# Substitutions in a nanobody against a Saccharothrix DivIVA domain-containing protein

The starting design is a 113-residue nanobody modelled against a DivIVA domain-containing protein from Saccharothrix. All structures and outcomes here come from computation, and none has been measured.

Target: MSFTSHAGKVRDPTLPHAHRVSALKSCVQLYHPLGFQETLEFLRTTAGRFERDENALLAALEVLEQSRAAWQAAVAEYAERRRAEKRAGSRVPREPNPYRPTRWYG

Starting design: QVQLVESGGGLVQPGRSLRLSCAASGYSISSLVVAWYRQAPGKQRELVASIFSNGYTNYADSVKGRFTISRDNGKNTVYLQMNSLKPEDTAVYYCNVIGSNYWGQGTQVTVSS

Folding the sequences together gives this model.
Amino acid sequence: MSFTSHAGKVRDPTLPHAHRVSALKSCVQLYHPLGFQETLEFLRTTAGRFERDENALLAALEVLEQSRAAWQAAVAEYAERRRAEKRAGSRVPREPNPYRPTRWYG
Amino acid sequence: QVQLVESGGGLVQPGRSLRLSCAASGYSISSLVVAWYRQAPGKQRELVASIFSNGYTNYADSVKGRFTISRDNGKNTVYLQMNSLKPEDTAVYYCNVIGSNYWGQGTQVTVSS
């Protein structure tokens, strides 16, 4: 199941809260730039007790999505830059490939 | 890319109040998650308060009930109202978009007799 599908479950008020929390954890499984547990703790620190509070849950998703969108943009920009560098004859990338995130994006 | 300017710090006695401002120019922060952080000498920077696009706010336990984060989108500014200040609140205060690696100079808050 995709990140977007899990994010849709997080936002679905017809689901039990515990199922919505599990969907957030599934989003983190698919995008965890600090590592799985460290990303969850970052969300908890920033947004609050998402296990108990619907507003905290939606806020945690907002933080995660903001970071993921910035990461996706970095991946897309890297691909375009690499094409331009190769057209100009450069075989060595000027910057590291961001495909595997090793830091928080945002 | 995103750099915010902090202001409003100062030296105050315990129990007094200060209001910090966090202003952006040339870049909108109205739809972004913005937070205040603080760093005391020799300690790690810690999150104090965060504000979300829908107005939801979250606070560190140490400041709940005393500090209030707010946003004025018309002025592209986030505020931290700090009431009942304690010596433990002494730190440089920074604001930032959550996840940004670009930090401003911060604003010093000193709470002392």

Numbering is sequential along each chain rather than by an antibody scheme, and residues are the binder's unless marked as the target's.

The nanobody sits against a largely helical surface. In CDR2, Phe52 lies across target Thr46, Ala47, Ala59, Glu62 and Val63, while Tyr56 covers target Ala47, Asn55, Ala56 and Ala59. Ser50, Tyr56 and Asn58 hydrogen-bond to the target backbone from Thr45 to Ala47, and Ser53 bonds to target Glu62. Val33 in CDR1 rests against target Glu62 and Val63, Ile98 in CDR3 meets target Phe42 and Thr46, and both make backbone hydrogen bonds to target Gln66.

Each mutant is compared with the template, the best design up to that point.

## Ser53 to Asp, Tyr56 to Phe

Changing Ser53 to Asp and Tyr56 to Phe ranks far worse, and the mutant cannot be placed reliably on the target. Aspartate would put a negative charge beside target Glu62, the serine's bonding partner. Phenylalanine lacks the hydroxyl that reaches the backbone of target Ala47. Either change could be responsible.

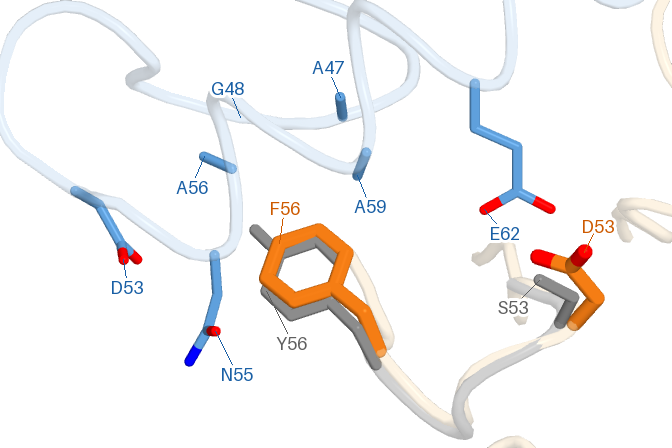
Ser53 to Asp and Tyr56 to Phe are laid onto the template's pose near target Ala47, Asn55 and Glu62, with old side chains gray, new ones orange and target residues blue. These views use one predicted model apiece and draw its polar contacts as dashes; the discussion ignores those that don't recur across predictions.

## Leu32 to Ser, Val33 to Pro

With Leu32 to Ser and Val33 to Pro, the nanobody is a better predicted binder. Position 32 stays peripheral, brushing target Gln66 and now Glu62. Pro33 lies against those two residues, whereas valine met target Glu62 and Val63. Elsewhere, Ile98 picks up target Val63 and Ser100 reaches target Gly106. Proline may steady CDR1, though its effect cannot be separated from the serine's. This mutant becomes the template.

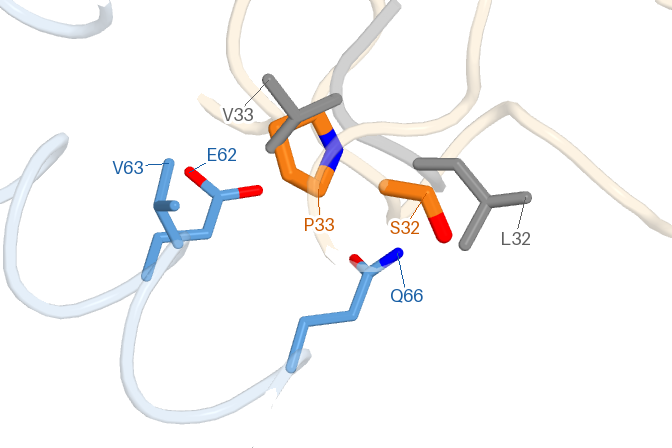
Leu32 to Ser and Val33 to Pro are shown with target Glu62, Val63 and Gln66.

## Ser32 to Gly, Tyr56 to Lys

Ser32 to Gly together with Tyr56 to Lys is predicted to be strongly deleterious. Glycine keeps the serine's faint contacts. Lysine still reaches target Asn55 and Ala56, but loses target Ala59 and the bond to the backbone of target Ala47. Losing the tyrosine is the likelier cause, although glycine could also loosen CDR1.

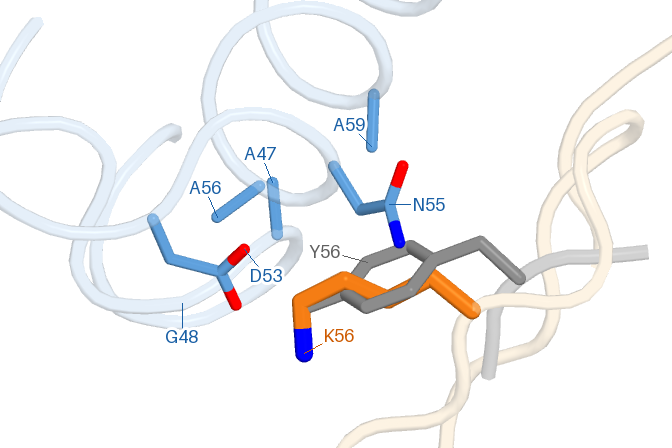
Tyr56 to Lys is shown with target Ala47, Asn55, Ala56 and Ala59.

## Ser31 to Arg, Asn54 to Ser

The mutant carrying Ser31 to Arg and Asn54 to Ser ranks better and becomes the template. Arg31 only grazes target Glu62, as serine did, and position 54 trades a faint contact with target Asn55 for one with Glu62. Phe52 loses target Thr46, and Ser100 its close contact with target Gly106. A positive charge near the glutamate may help, but the contacts do not explain the gain.

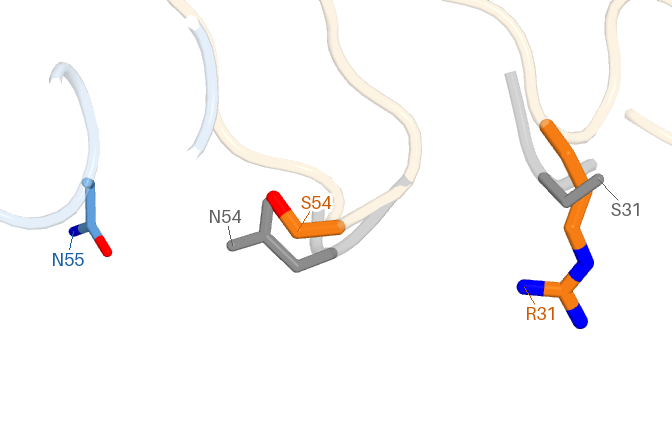
Ser31 to Arg and Asn54 to Ser are shown with target Asn55.

## Ser32 to His

Ser32 to His is predicted to be harmful. Both side chains merely skim target Glu62 and Gln66, so the larger ring adds no useful contact, and the reason for the decline is unclear.

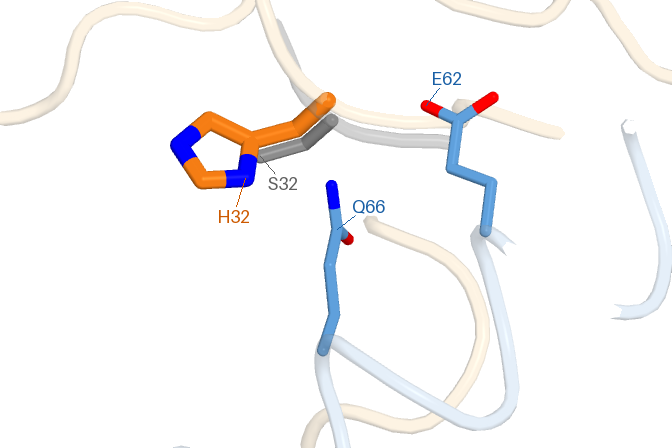
Ser32 to His is shown beside target Glu62 and Gln66.

## Phe52 to Gln

Replacing Phe52 with Gln ranks far worse, leaving no dependable model of the complex. The ring covered target Ala47, Ala59, Val63 and part of Glu62. A flexible, polar amide is probably a poor match for this mostly nonpolar patch.

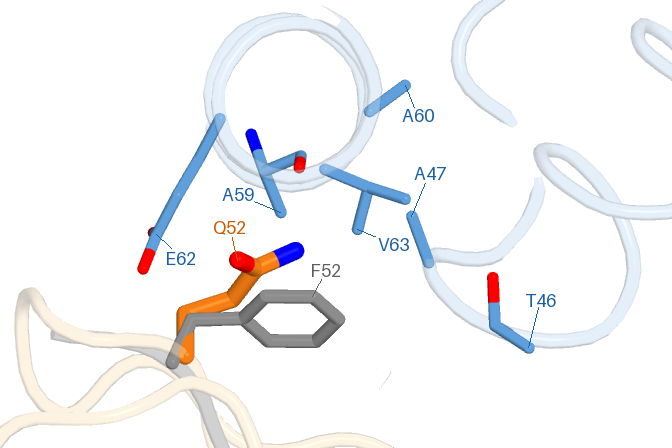
Phe52 to Gln is laid onto the template's pose among target Ala47, Ala59, Glu62 and Val63.

## Gly99 to Phe, Ser100 to Asp

Combining Gly99 to Phe with Ser100 to Asp gives a poorer predicted binder. Where glycine made only light contacts, Phe99 presses against target Gln66, Ser67, Trp104 and Gly106. Arg31 also gains a backbone bond to target Gln66, and Phe52 regains target Thr46. Asp100, however, loses the serine's slight hold on target Trp104 and Gly106. The added contacts bring no benefit, perhaps because the ring strains CDR3 or the charge is unwelcome.

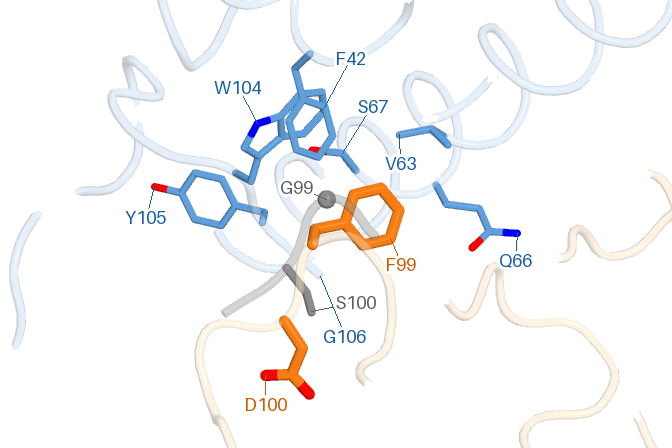
Gly99 to Phe and Ser100 to Asp are shown with target Gln66, Ser67, Trp104 and Gly106.

## Ser50 to Val, Asn58 to Asp

Ser50 to Val paired with Asn58 to Asp is predicted to be very harmful, and the binding position becomes uncertain. Ser50 bonded to the backbone of target Thr46, and Asn58 to that of target Thr45 and Thr46. Neither valine's side chain nor a charged aspartate can donate a hydrogen bond, so the pair probably leaves those backbone carbonyls without partners.

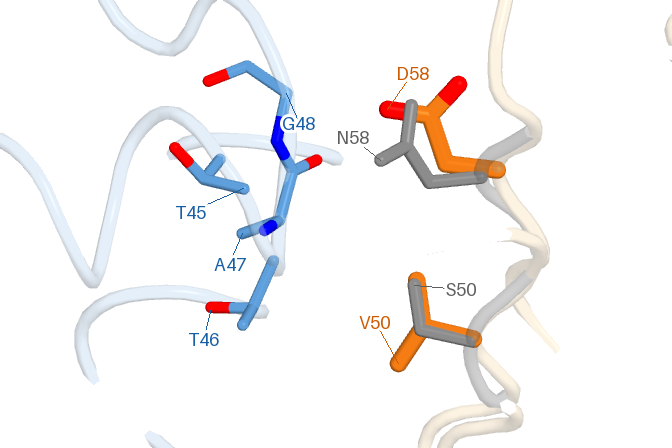
Ser50 to Val and Asn58 to Asp are laid onto the template's pose beside target Thr45, Thr46 and Ala47.

## Ser100 to Thr

Ser100 to Thr is predicted to be beneficial and is carried into the template. Serine only brushed target Trp104 and Gly106, whereas threonine settles against target Ala70. Around it, Val97 meets target Gln66, the Gly99 backbone bonds to target Ser67, and Asn101 lies against target Trp104. The added methyl suits a small nonpolar partner, and the branched side chain may help seat the whole loop.

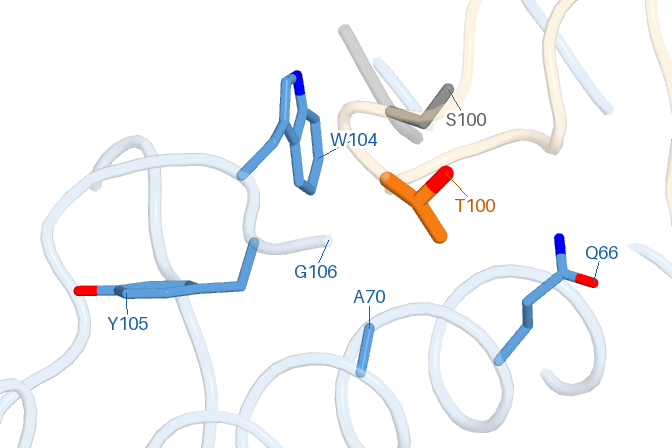
Ser100 to Thr is shown with target Gln66, Ala70 and Trp104 to Gly106.

## Tyr102 to Arg

Tyr102 to Arg ranks about the same, so the template stays. Tyrosine rested on target Gly106, which arginine scarcely reaches, and Asn101 also loses its contact there. These contacts at the edge of the site appear to contribute little.

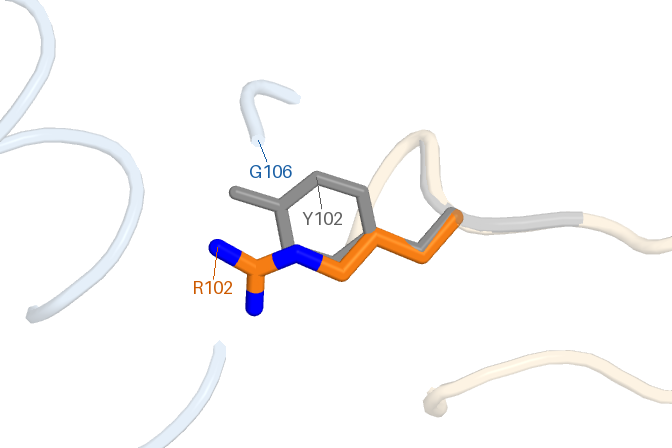
Tyr102 to Arg is shown next to target Gly106.

## Ser50 to Gly, Phe52 to Leu

With Ser50 to Gly and Phe52 to Leu, the mutant is a much poorer predicted binder and has no well-defined placement. Glycine removes the hydroxyl that bonded to the backbone of target Thr46. Leucine is nonpolar but may not cover the patch around target Ala59 and Val63 as a flat ring does. Their separate effects are unknown.

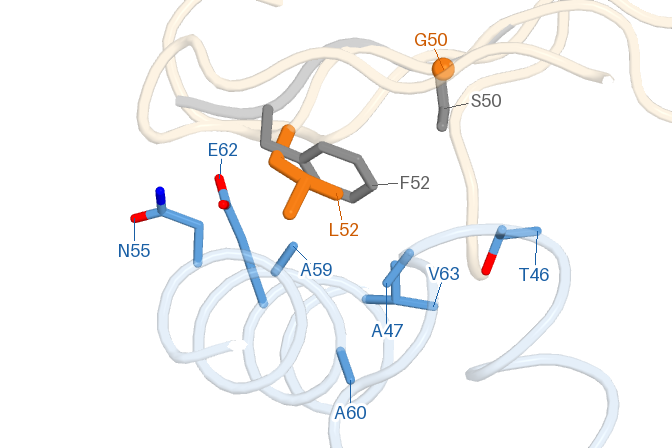
Ser50 to Gly and Phe52 to Leu are laid onto the template's pose near target Thr46, Ala47, Ala59 and Val63.

## Phe52 to Asn

Phe52 to Asn is predicted to be strongly deleterious, with no trustworthy arrangement of the two chains. Asparagine is polar like glutamine and shorter still, so it probably leaves target Ala47, Ala59 and Val63 poorly covered.

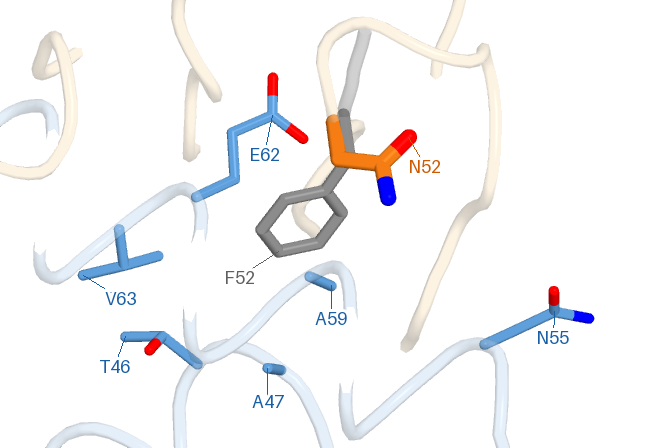
Phe52 to Asn is laid onto the template's pose among target Ala47, Ala59, Glu62 and Val63.

## Phe52 to Met

Substituting Phe52 with Met ranks worse. Methionine keeps target Ala47, Ala59 and Val63 but loses Glu62. The backbone of target Ala47 also loses its bond from Tyr56, and that of target Thr46 its bond from Asn58. A long nonpolar chain seems to stand in for the ring better than an amide does, yet the ring may be needed to align its neighbours.

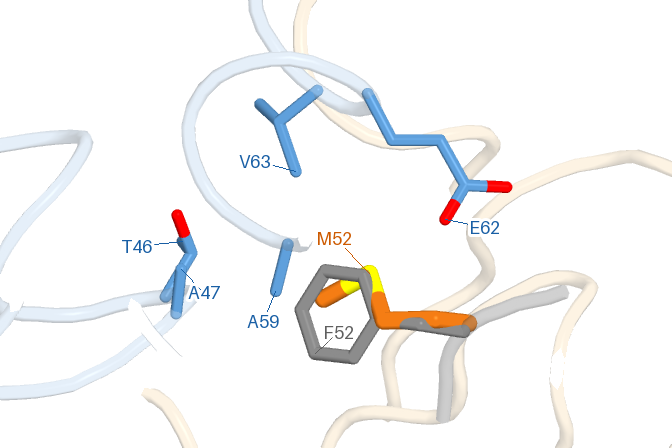
Phe52 to Met is shown with target Thr46, Ala47, Ala59, Glu62 and Val63.

## Phe52 to Ile, Gly99 to Leu

The combination of Phe52 to Ile and Gly99 to Leu ranks far worse and yields no convincing complex. Isoleucine lacks the ring's reach across target Ala47, Ala59, Glu62 and Val63. Leucine adds bulk where the glycine backbone comes close enough to bond to target Ser67. Either could unseat its loop.

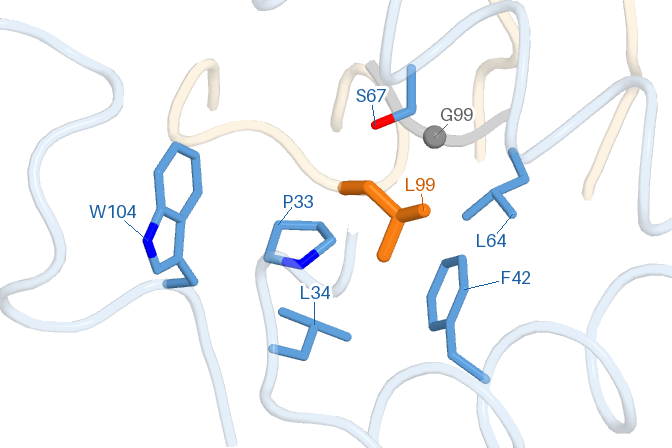
Gly99 to Leu is shown with target Phe42, Leu64, Ser67 and Trp104.

## Ile98 to Leu

Ile98 to Leu is predicted to be neutral and is not carried forward. Leucine keeps target Thr46 and Val63 but gives up target Phe42 and the backbone bond to target Gln66, while Asn101 loses target Gly106. Nonpolar bulk of this size seems to matter more than its exact branching.

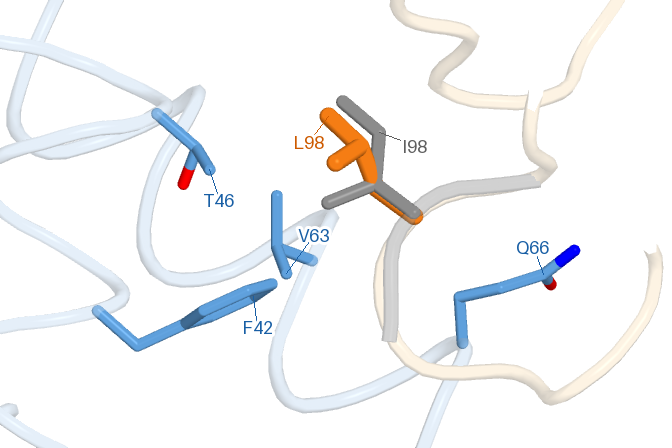
Ile98 to Leu is shown with target Phe42, Thr46, Val63 and Gln66.

## Tyr102 to Ile

Changing Tyr102 to Ile is predicted to be harmless, but offers no gain, and the template is kept. Isoleucine rests on target Gly106 as tyrosine did, though Asn101 again loses that contact. Together with the arginine mutant, this suggests that no aromatic ring is needed here.

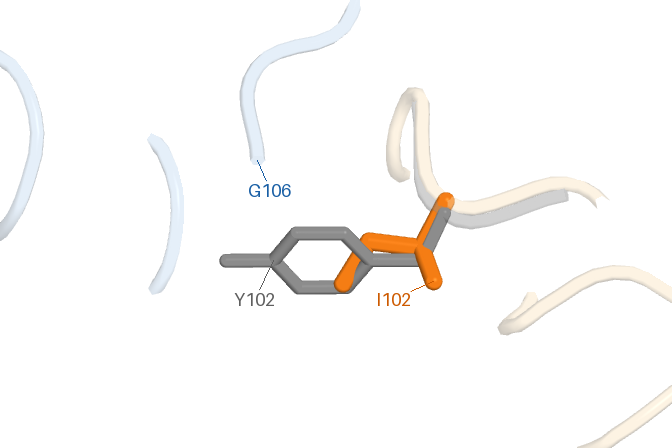
Tyr102 to Ile is shown next to target Gly106.

## Ser53 to Ala, Asn58 to Thr

Ser53 to Ala with Asn58 to Thr makes a poorer predicted binder. Alanine retains the backbone bond to target Glu62 but loses the side-chain one. Threonine only grazes target Thr46 and Ala47, apparently too short to reproduce the asparagine's bonds to the backbone of target Thr45 and Thr46. Both losses may contribute.

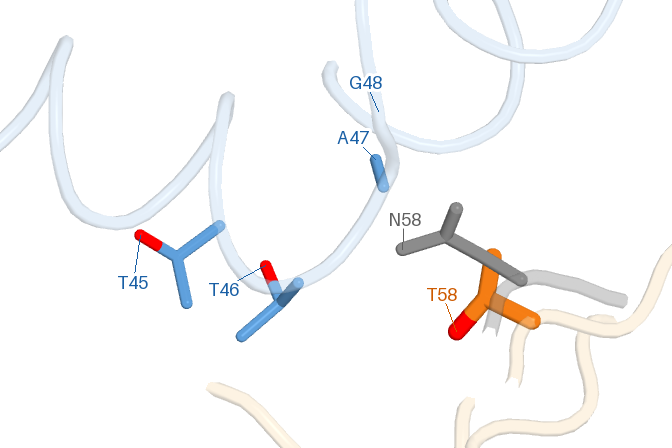
Asn58 to Thr is shown beside target Thr45, Thr46, Ala47 and Gly48.

## Pro33 to Tyr

Pro33 to Tyr ranks far worse. Tyrosine keeps the proline's contacts with target Glu62, Val63 and Gln66 and adds a hydrogen bond to Glu62, but the backbone bond to Gln66 disappears. Tyr27 also loses its bond to target Gln66, and Leu47 loses target Thr46. Phe52 exchanges target Glu62 for Thr46, and Tyr56 gains contact with target Ala47. The bulky ring appears to shift the interface at a cost that outweighs its new bond.

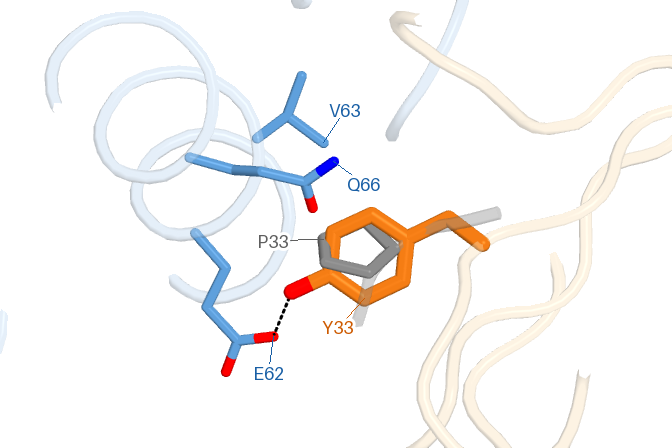
Pro33 to Tyr is shown with target Glu62, Val63 and Gln66.

## Phe52 to Gly, Asn101 to Glu

Making Phe52 to Gly and Asn101 to Glu together is predicted to be very harmful, and no reliable binding position emerges. Glycine removes the ring altogether. Glutamate replaces an asparagine that bonded to the backbone of target Trp104 and Tyr105 and lay along them and Gly106. Given the other mutants at position 52, glycine alone might account for this, so the glutamate's effect is unresolved.

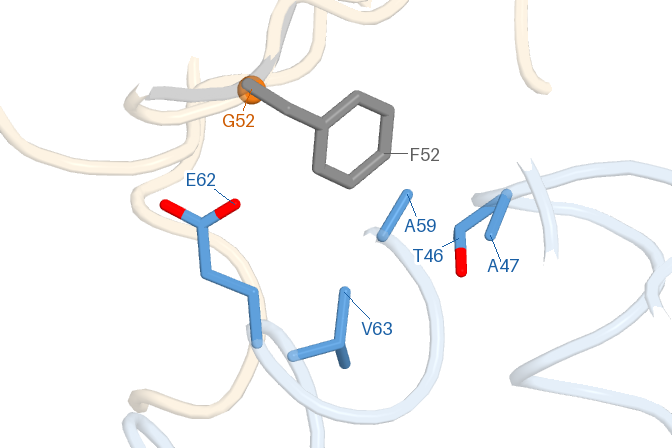
Phe52 to Gly is laid onto the template's pose among target Ala47, Ala59, Glu62 and Val63.

## The final design

The best design is the template established by Ser100 to Thr, which also carries Ser31 to Arg, Leu32 to Ser, Val33 to Pro and Asn54 to Ser. It ranks far better than the start, and its interface is predicted with confidence.

Final design: QVQLVESGGGLVQPGRSLRLSCAASGYSISRSPVAWYRQAPGKQRELVASIFSSGYTNYADSVKGRFTISRDNGKNTVYLQMNSLKPEDTAVYYCNVIGTNYWGQGTQVTVSS

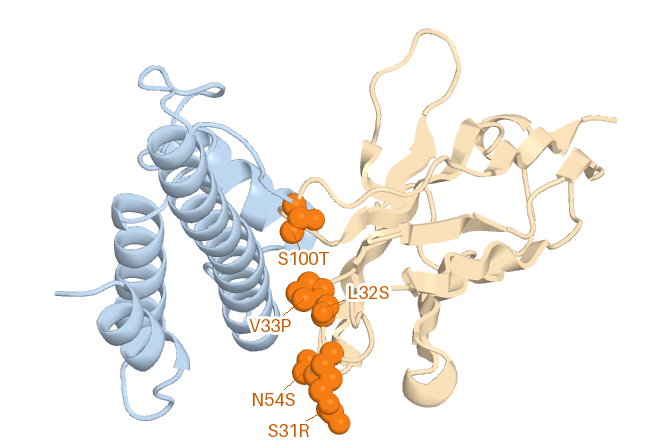
The whole final complex is shown with the target pale blue, the binder pale orange and the side chains that differ from the start as orange spheres.

## What this target wants from a binder

The predictions favor phenylalanine at position 52, over target Ala47, Ala59, Glu62 and Val63. Methionine is a partial substitute, and polar amides fare much worse. Around the ring, they favor hydrogen-bond donors: Ser50, Tyr56 and Asn58 for the target backbone from Thr45 to Ala47, and Ser53 for target Glu62. These were changed only in pairs, so their individual weights are uncertain.

In CDR1, the predictions favor a compact residue such as proline at 33, and serine over histidine at 32. In CDR3, they favor isoleucine or leucine at 98 and threonine at 100, against target Ala70. Gly99 and Asn101 are safest retained for their bonds to target Ser67, Trp104 and Tyr105, while position 102 tolerates quite different side chains.

The changes to avoid are loss of the ring at 52, a bulky aromatic at 33 and, on less direct evidence, bulk at 99 or acidic residues in place of the CDR2 donors. Extra contacts are not enough in these models, which favor side chains that fit without disturbing the hydrogen bonds around them.